# Fitting a helical minibinder to a Streptomyces DNA-binding protein

How does a lysine-rich pair of helices cover a largely hydrophobic surface that also carries charged and polar groups? That is the problem posed by this site on a DNA-binding protein from Streptomyces. All structures and binding changes here are computed predictions, unconfirmed by measurement.

Target: MAVLTVGKVLRFDEVKGYGFIAPEEGGEDVFMHANDLVDEKYLYQAGSSVEFFLESGEKGPKASEIRLSYQPSPNRITPQAAKAPAAGADRVPADRFQAELTEALLDGVDTLTAAQVRAVRAVVSTVVRGHGWITG

Starting binder: SRKRKIRRIKKAARTIKKLLIKMMKKALAKYAKAKGLSGKEIKALLKFYKKQAKQIAKIVKKVLIKLKLPNN

This is the structural model for those sequences.
Amino acid sequence: MAVLTVGKVLRFDEVKGYGFIAPEEGGEDVFMHANDLVDEKYLYQAGSSVEFFLESGEKGPKASEIRLSYQPSPNRITPQAAKAPAAGADRVPADRFQAELTEALLDGVDTLTAAQVRAVRAVVSTVVRGHGWITG
Amino acid sequence: SRKRKIRRIKKAARTIKKLLIKMMKKALAKYAKAKGLSGKEIKALLKFYKKQAKQIAKIVKKVLIKLKLPNN
Repeated sequence: MAVLTVGKVLRFDEVKGYGFIAPEEGGEDVFMHANDLVDEKYLYQAGSSVEFFLESGEKGPKASEIRLSYQPSPNRITPQAAKAPAAGADRVPADRFQAELTEALLDGVDTLTAAQVRAVRAVVSTVVRGHGWITG
Repeated sequence: SRKRKIRRIKKAARTIKKLLIKMMKKALAKYAKAKGLSGKEIKALLKFYKKQAKQIAKIVKKVLIKLKLPNN
């Protein structure tokens, strides 16, 4: 019996095409595969809230029909807790890169709509992440 | 070396420009079909989008250099 479940992405490796979700109600981490994503895979990042159907797989619990959820944000003391960037001199935190890129696009190309900025960020992030230049 | 990192960033920016132009052409083709645009209108919009992609690629290069190769 498939059960609609809410959880948070722990990590998702776009290159390998898989990751894990922590169910909000607790329990084992749930496997997620790129083939089971409803939205574009670059939208699924660590910390994203998702809804999915929990299933039993051969290697433990797995998720299907994984879609981004705008419900519940844990409101609190939220994790603006800085993630100190790891030492690698060649890497930049992804959230820092995206924030800088977004501000630079809005300042430098004022003809872009918000939808166009999102599409551009997606293309840029894909290439930059493929070079291993951003973490997360 | 720093020269090598800058060269790789310039190459990535060029790749991004090409991919953006490809994405923009695909979006333009759908829009042109839906709106019945003439060939002249399509060429004008494509010229605008190519200019936009060039601007974006320059911005991406500057951001990458700023963040990966902080000031000397």

Binder helix 1 lies along target V120, V123, V127 and W133, while helix 2 runs from target T111 past F97 to D90. Each candidate is built on the template, the best design so far, and compared with it.

## K5D/L67V

With K5D/L67V, the predicted verdict for binding is no real change. Binder position 5 has no steady contact either way. The shorter V67 keeps target V92 and E100 but loses F97. The template stays.

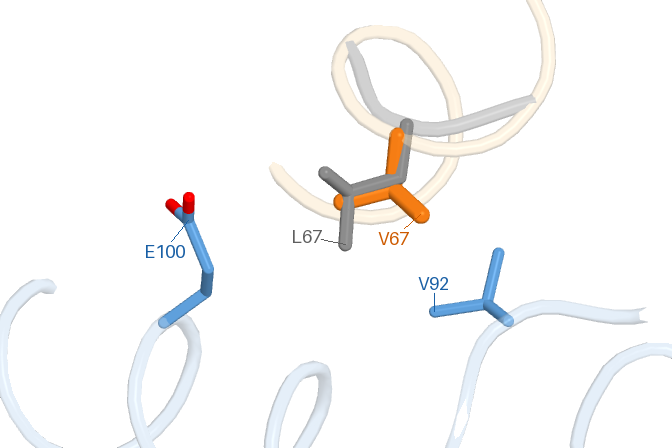
L67V by target V92 and E100, with the old binder overlaid on the new pose (old side chain gray, new orange, target blue). Dashes in these pictures mark polar contacts in a single prediction; the text goes by what most predictions agree on, which may be fewer bonds.

## M24F

The M24F variant is predicted to leave the binder better able to bind. M24 has no steady partner, whereas F24 grazes target Q116 and V120, and binder M23 gains target Y42. The ring may fill space at the interface edge, though such light contact explains little. M24F enters the template.

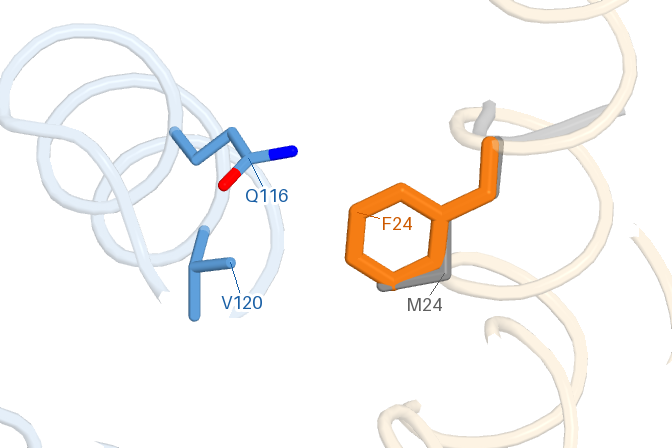
M24F by target Q116 and V120, old binder overlaid.

## A12P/L67F

Entry for A12P/L67F. Predicted verdict: equivalent binder. F67 adds target V92 and R96 to F97 and E100. P12 keeps target W133 but loses H131, and binder T15 leaves target V127. Wider packing may offset proline's cost to a helix. Neither is kept.

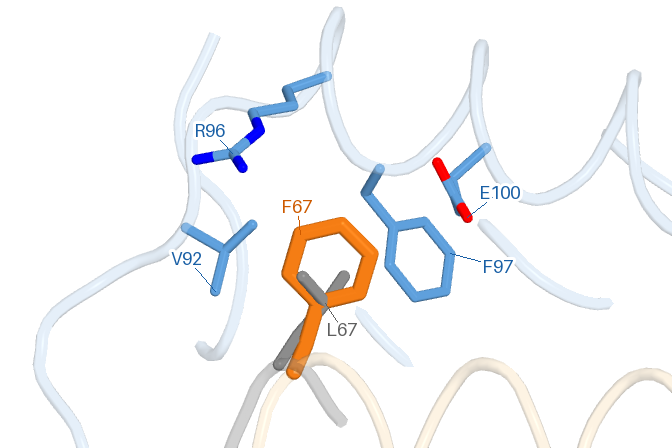
L67F by target V92, R96, F97 and E100.

## F48S/I59F

F48S/I59F on the binder: predicted binding far down against the template. S48 gives up a light touch on target T111, F59 trades target L105 for V109, and binder Q52 loses target L112. Poorer cover of these leucines may be responsible, but neither substitution is isolated.

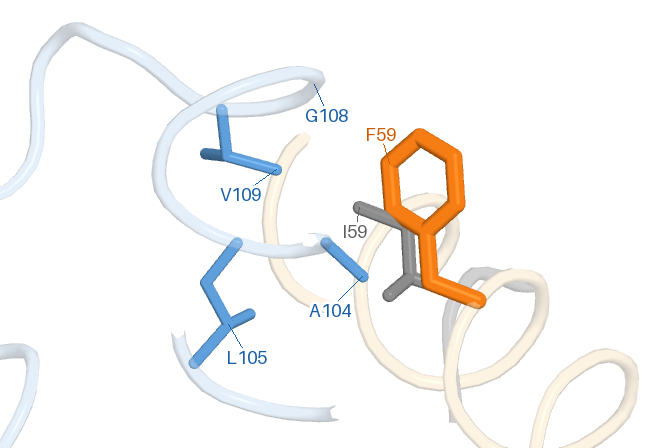
I59F by target A104, L105, G108 and V109.

## A12Y/K22Y

The binder is altered by A12Y/K22Y, and its modelled grip loosens. Y22 swaps a faint contact with target E14 for Y42. Y12 retains target H131 and W133, but binder R8 and I9 lose that tryptophan, suggesting that the ring crowds its neighbours.

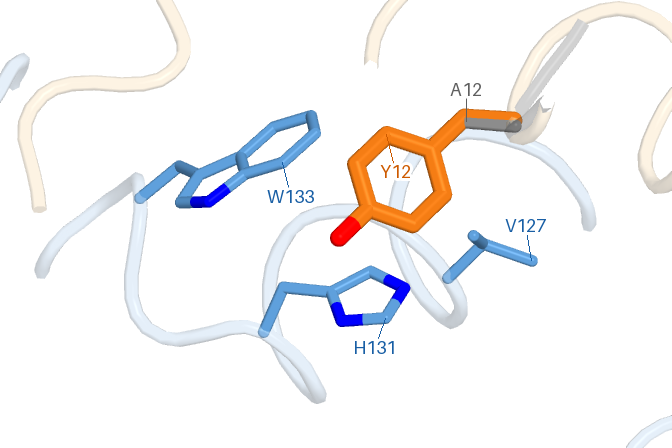
A12Y by target V127, H131 and W133.

## K66R/L67W

If K66R/L67W is introduced, the predicted verdict is impairment. R66 preserves the salt bridge to target E100. W67 reaches target V92 and R96 and hydrogen-bonds to E100, but leaves F97; binder Q52 also loses target L112. These mixed changes offer no clear explanation.

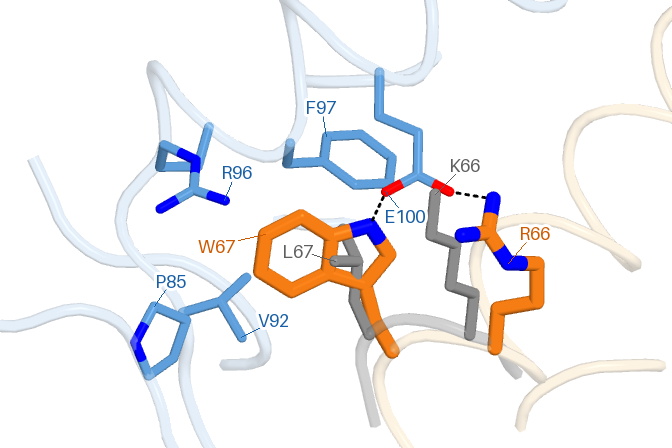
K66R/L67W by target V92, R96, F97 and E100.

## L20Y/L67M

L20Y/L67M is expected to leave the binder far less able to bind. Y20 holds target V120 but loses V123, M67 exchanges target E100 for V92, and the pose shifts. A bulky, polar-tipped ring may fit the valine surface poorly, though M67 could contribute.

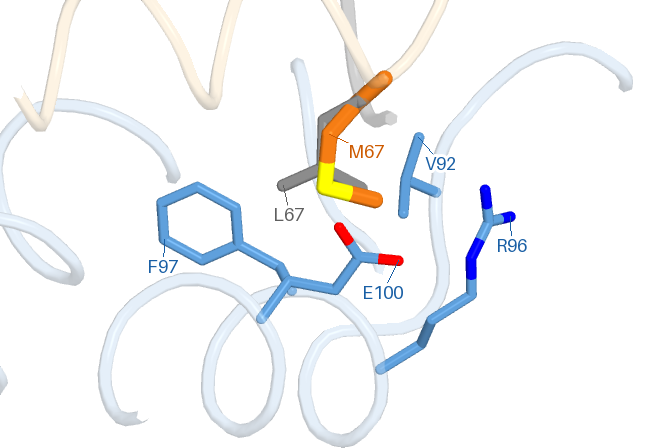
L67M by target V92, R96, F97 and E100.

## Q55K/V63L

Entry for Q55K/V63L. Predicted verdict: improved binder. V63 meets only target F97, whereas L63 also reaches E100 and L101, plausibly filling a gap with its extra carbon. K55 rests on target V109, which Q55 only brushed. Binder Y49 gains a hydrogen bond to target Q116, while binder K66 loses its salt bridge. Both substitutions join the template, their shares unresolved.

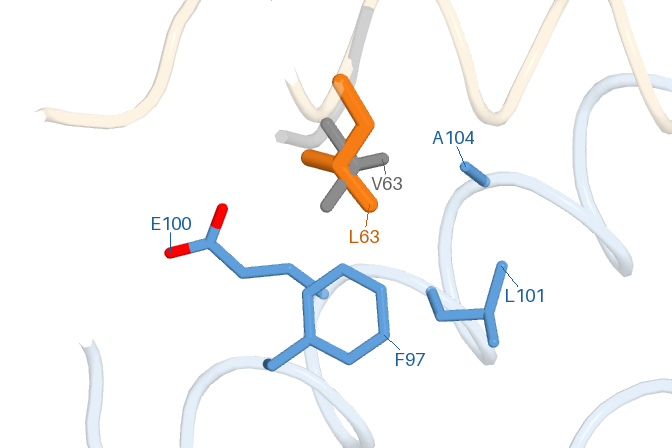
V63L by target F97, E100, L101 and A104.

## I56E/L69N

I56E/L69N on the binder: computed binding sharply down. I56 sits against target L105, L112 and V120, of which E56 keeps only L105. N69 loses leucine's contact with target W133. Burying a carboxylate among hydrocarbons is a likely penalty.

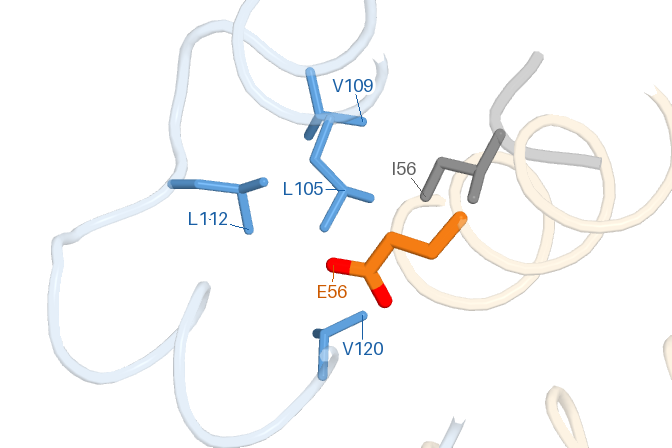
I56E by target L105, V109, L112 and V120.

## K66R/K68L

The binder is altered by K66R/K68L, and its predicted grip tightens. R66 restores the salt bridge to target E100. Where K68 skims target D90 and V92, L68 lies against D90, R91 and W133. Charge pairing and nonpolar cover may both help, and both substitutions are carried forward.

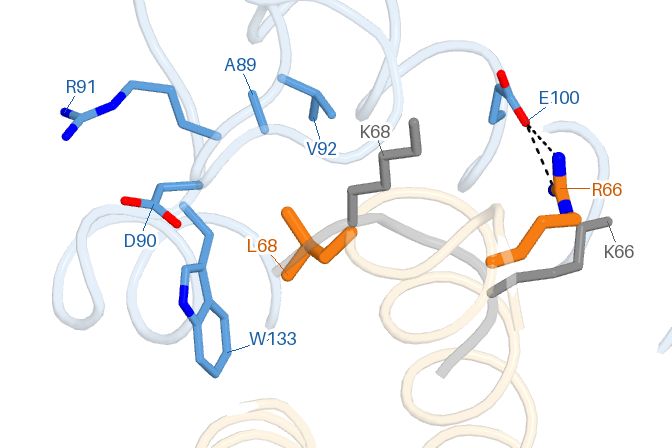
K66R/K68L by target D90, R91, E100 and W133.

## K5L/K55R

With K5L/K55R, binding is predicted to stay about level. L5 replaces a salt bridge to target D90 with packing against D90 and W133, perhaps an even trade. R55 meets target V109 as lysine does. The template stands.

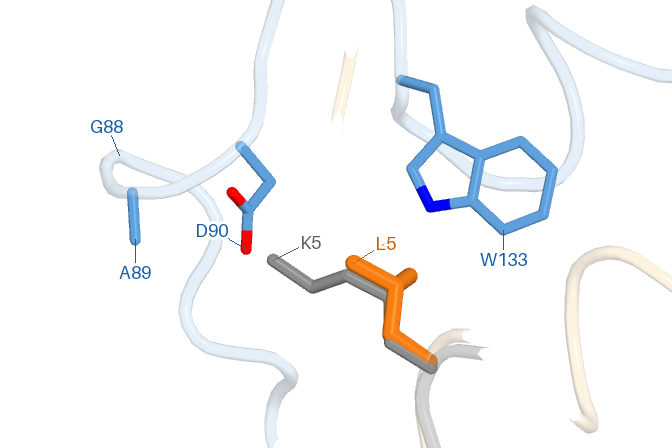
K5L by target G88, A89, D90 and W133.

## A12T/L63F

A12T/L63F is expected to leave the binder less able to bind. T12 adds a hydrogen bond to target H131, and F63 keeps leucine's partners. However, binder I56 loses target L105 and binder L64 loses target W133, so the added bulk may disturb packing elsewhere.

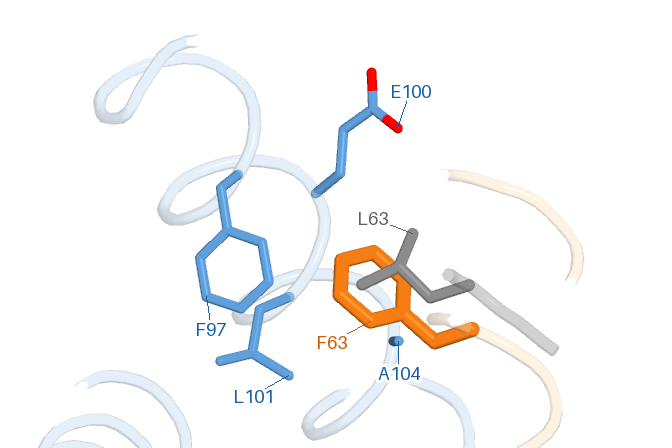
L63F by target F97, E100, L101 and A104.

## F24P/L67E

Entry for F24P/L67E. Predicted verdict: severely impaired binder. P24 drops light contacts with target L112, Q116 and V120. E67 abandons target V92 and F97 for a salt bridge with R96, close to the like-charged E100. The pose shifts, possibly through repulsion, helix distortion by proline, or both.

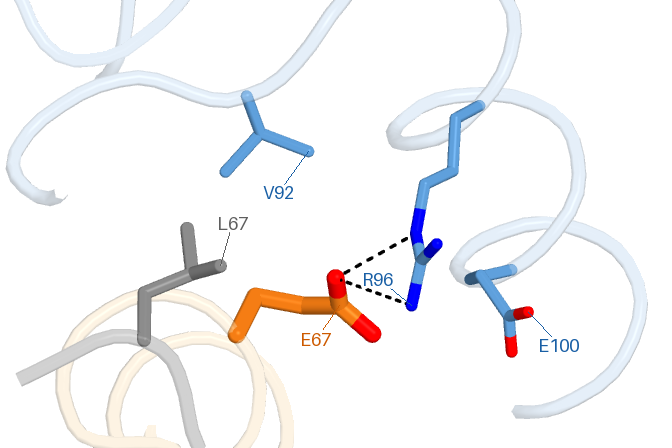
L67E by target V92, R96 and E100, old binder overlaid.

## K22S/L68S

K22S/L68S on the binder: predicted binding down. Position 22 has no steady partner before or after. L68's packing against target D90, R91 and W133 gives way to serine's faint contact with V92 and W133, making position 68 the likelier cause.

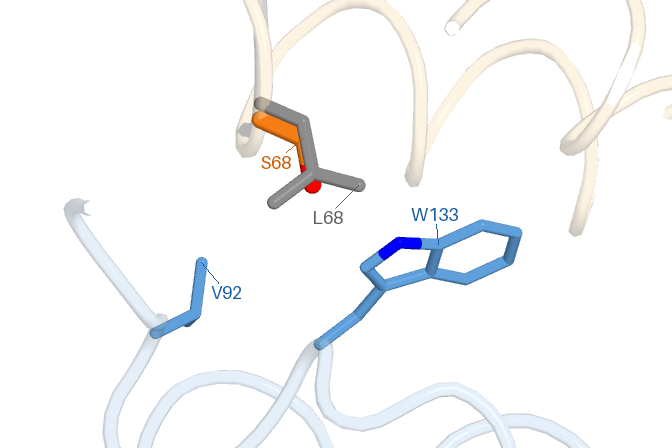
L68S by target V92 and W133, old binder overlaid.

## R8Y/P70V

The binder is altered by R8Y/P70V, and its modelled grip stays much as it was. Y8 keeps target W133 but loses arginine's hydrogen bond to the H131 backbone. Binder position 70 remains unengaged. Neither is adopted.

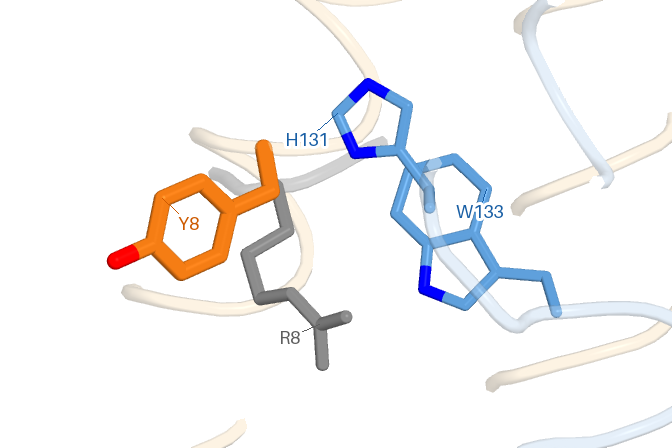
R8Y by target H131 and W133.

## I56R/L68Q

If I56R/L68Q is introduced, the predicted verdict is severe impairment. No reliable pose emerges, so the new contacts are unknown. Charge plausibly suits I56's site among target L105, L112 and V120 poorly, and glutamine may not replace L68 against target W133.

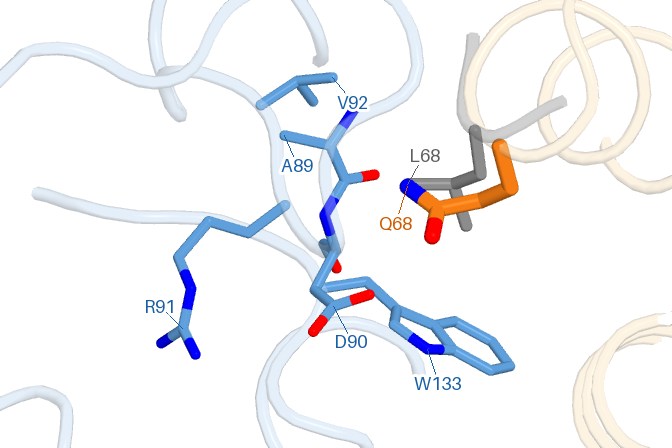
L68Q by target D90, R91 and W133, with the variant overlaid on the template's pose.

## M23I/L67N

M23I/L67N is predicted to leave the binder less able to bind. I23 moves from target A119 to Y42 and V123. N67 keeps target V92 and hydrogen-bonds to E100, but both it and binder L63 lose target F97. The polar bond may not repay the lost packing.

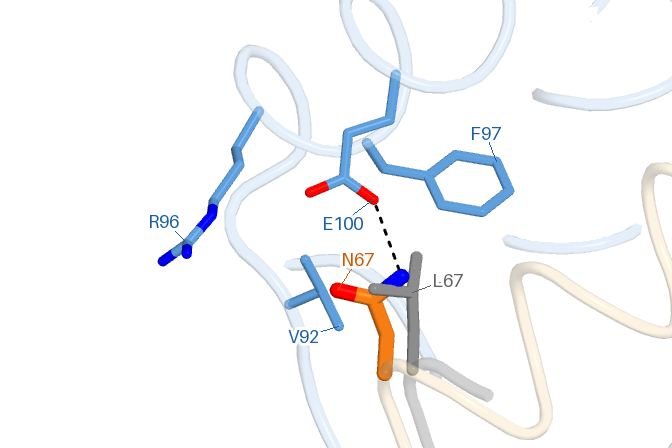
L67N by target V92, R96, F97 and E100.

## A12Q/P70A

Entry for A12Q/P70A. Predicted verdict: impaired binder. Q12 adds target V127 and a hydrogen bond to H131, while binder T15 loses that valine. Position 70 has no steady contact either way, so crowding at 12 is the more plausible cause.

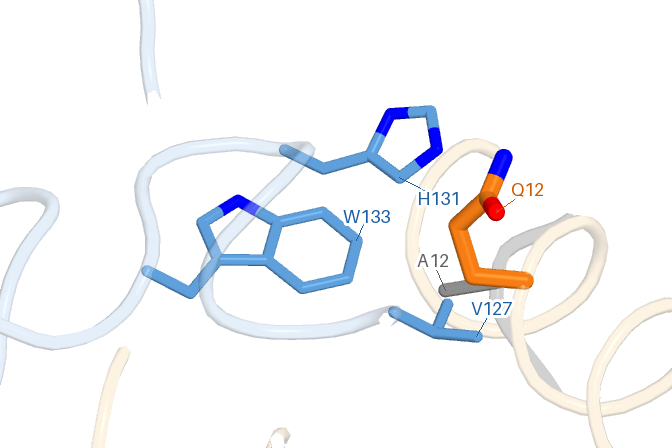
A12Q by target V127, H131 and W133.

## K55M

K55M on the binder: predicted binding essentially flat. Both side chains lie on target V109, suggesting that the charge is dispensable here. The template keeps lysine.

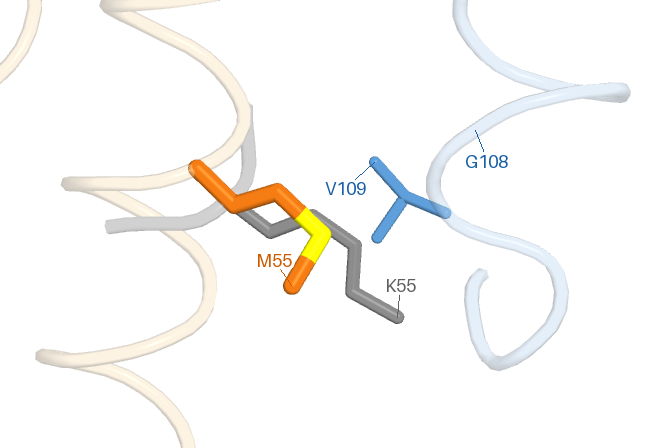
K55M by target G108 and V109.

## The resulting design

The best design carries M24F/Q55K/V63L/K66R/K68L. It is predicted to bind far better than the starting binder, with a confidently modelled interface.

Final binder: SRKRKIRRIKKAARTIKKLLIKMFKKALAKYAKAKGLSGKEIKALLKFYKKQAKKIAKIVKKLLIRLLLPNN

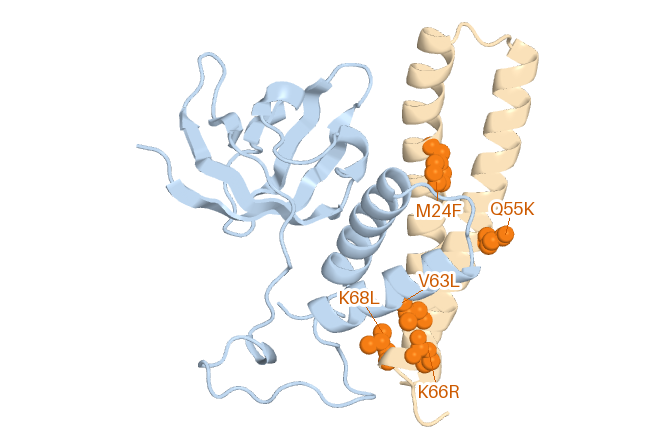
The final complex, with the target pale blue, the binder pale orange and substituted side chains as orange spheres.

## What this target wants

The predictions favor an aliphatic core: binder I16, L19, L20 and V60 over the target's valines, I56 against target L105, L112 and V120, I59 beside target A104, and L63, L64 and L67 around target F97. Position 67 also appears to tolerate valine or phenylalanine.

Around that core, they favor phenylalanine at 24, a small alanine at 12, leucine at 68 against target W133, and arginine at 66 opposite target E100. Position 55 accepts long side chains, positive or neutral. Only M24F shows its benefit alone; the other gains come in pairs.

The paired results argue against charge at 56, small or polar replacements at 68, glutamate, asparagine or tryptophan at 67, aromatic rings at 20, 59 or 63, and proline at 24. They also disfavor tyrosine, threonine and glutamine at 12, even when a new hydrogen bond forms.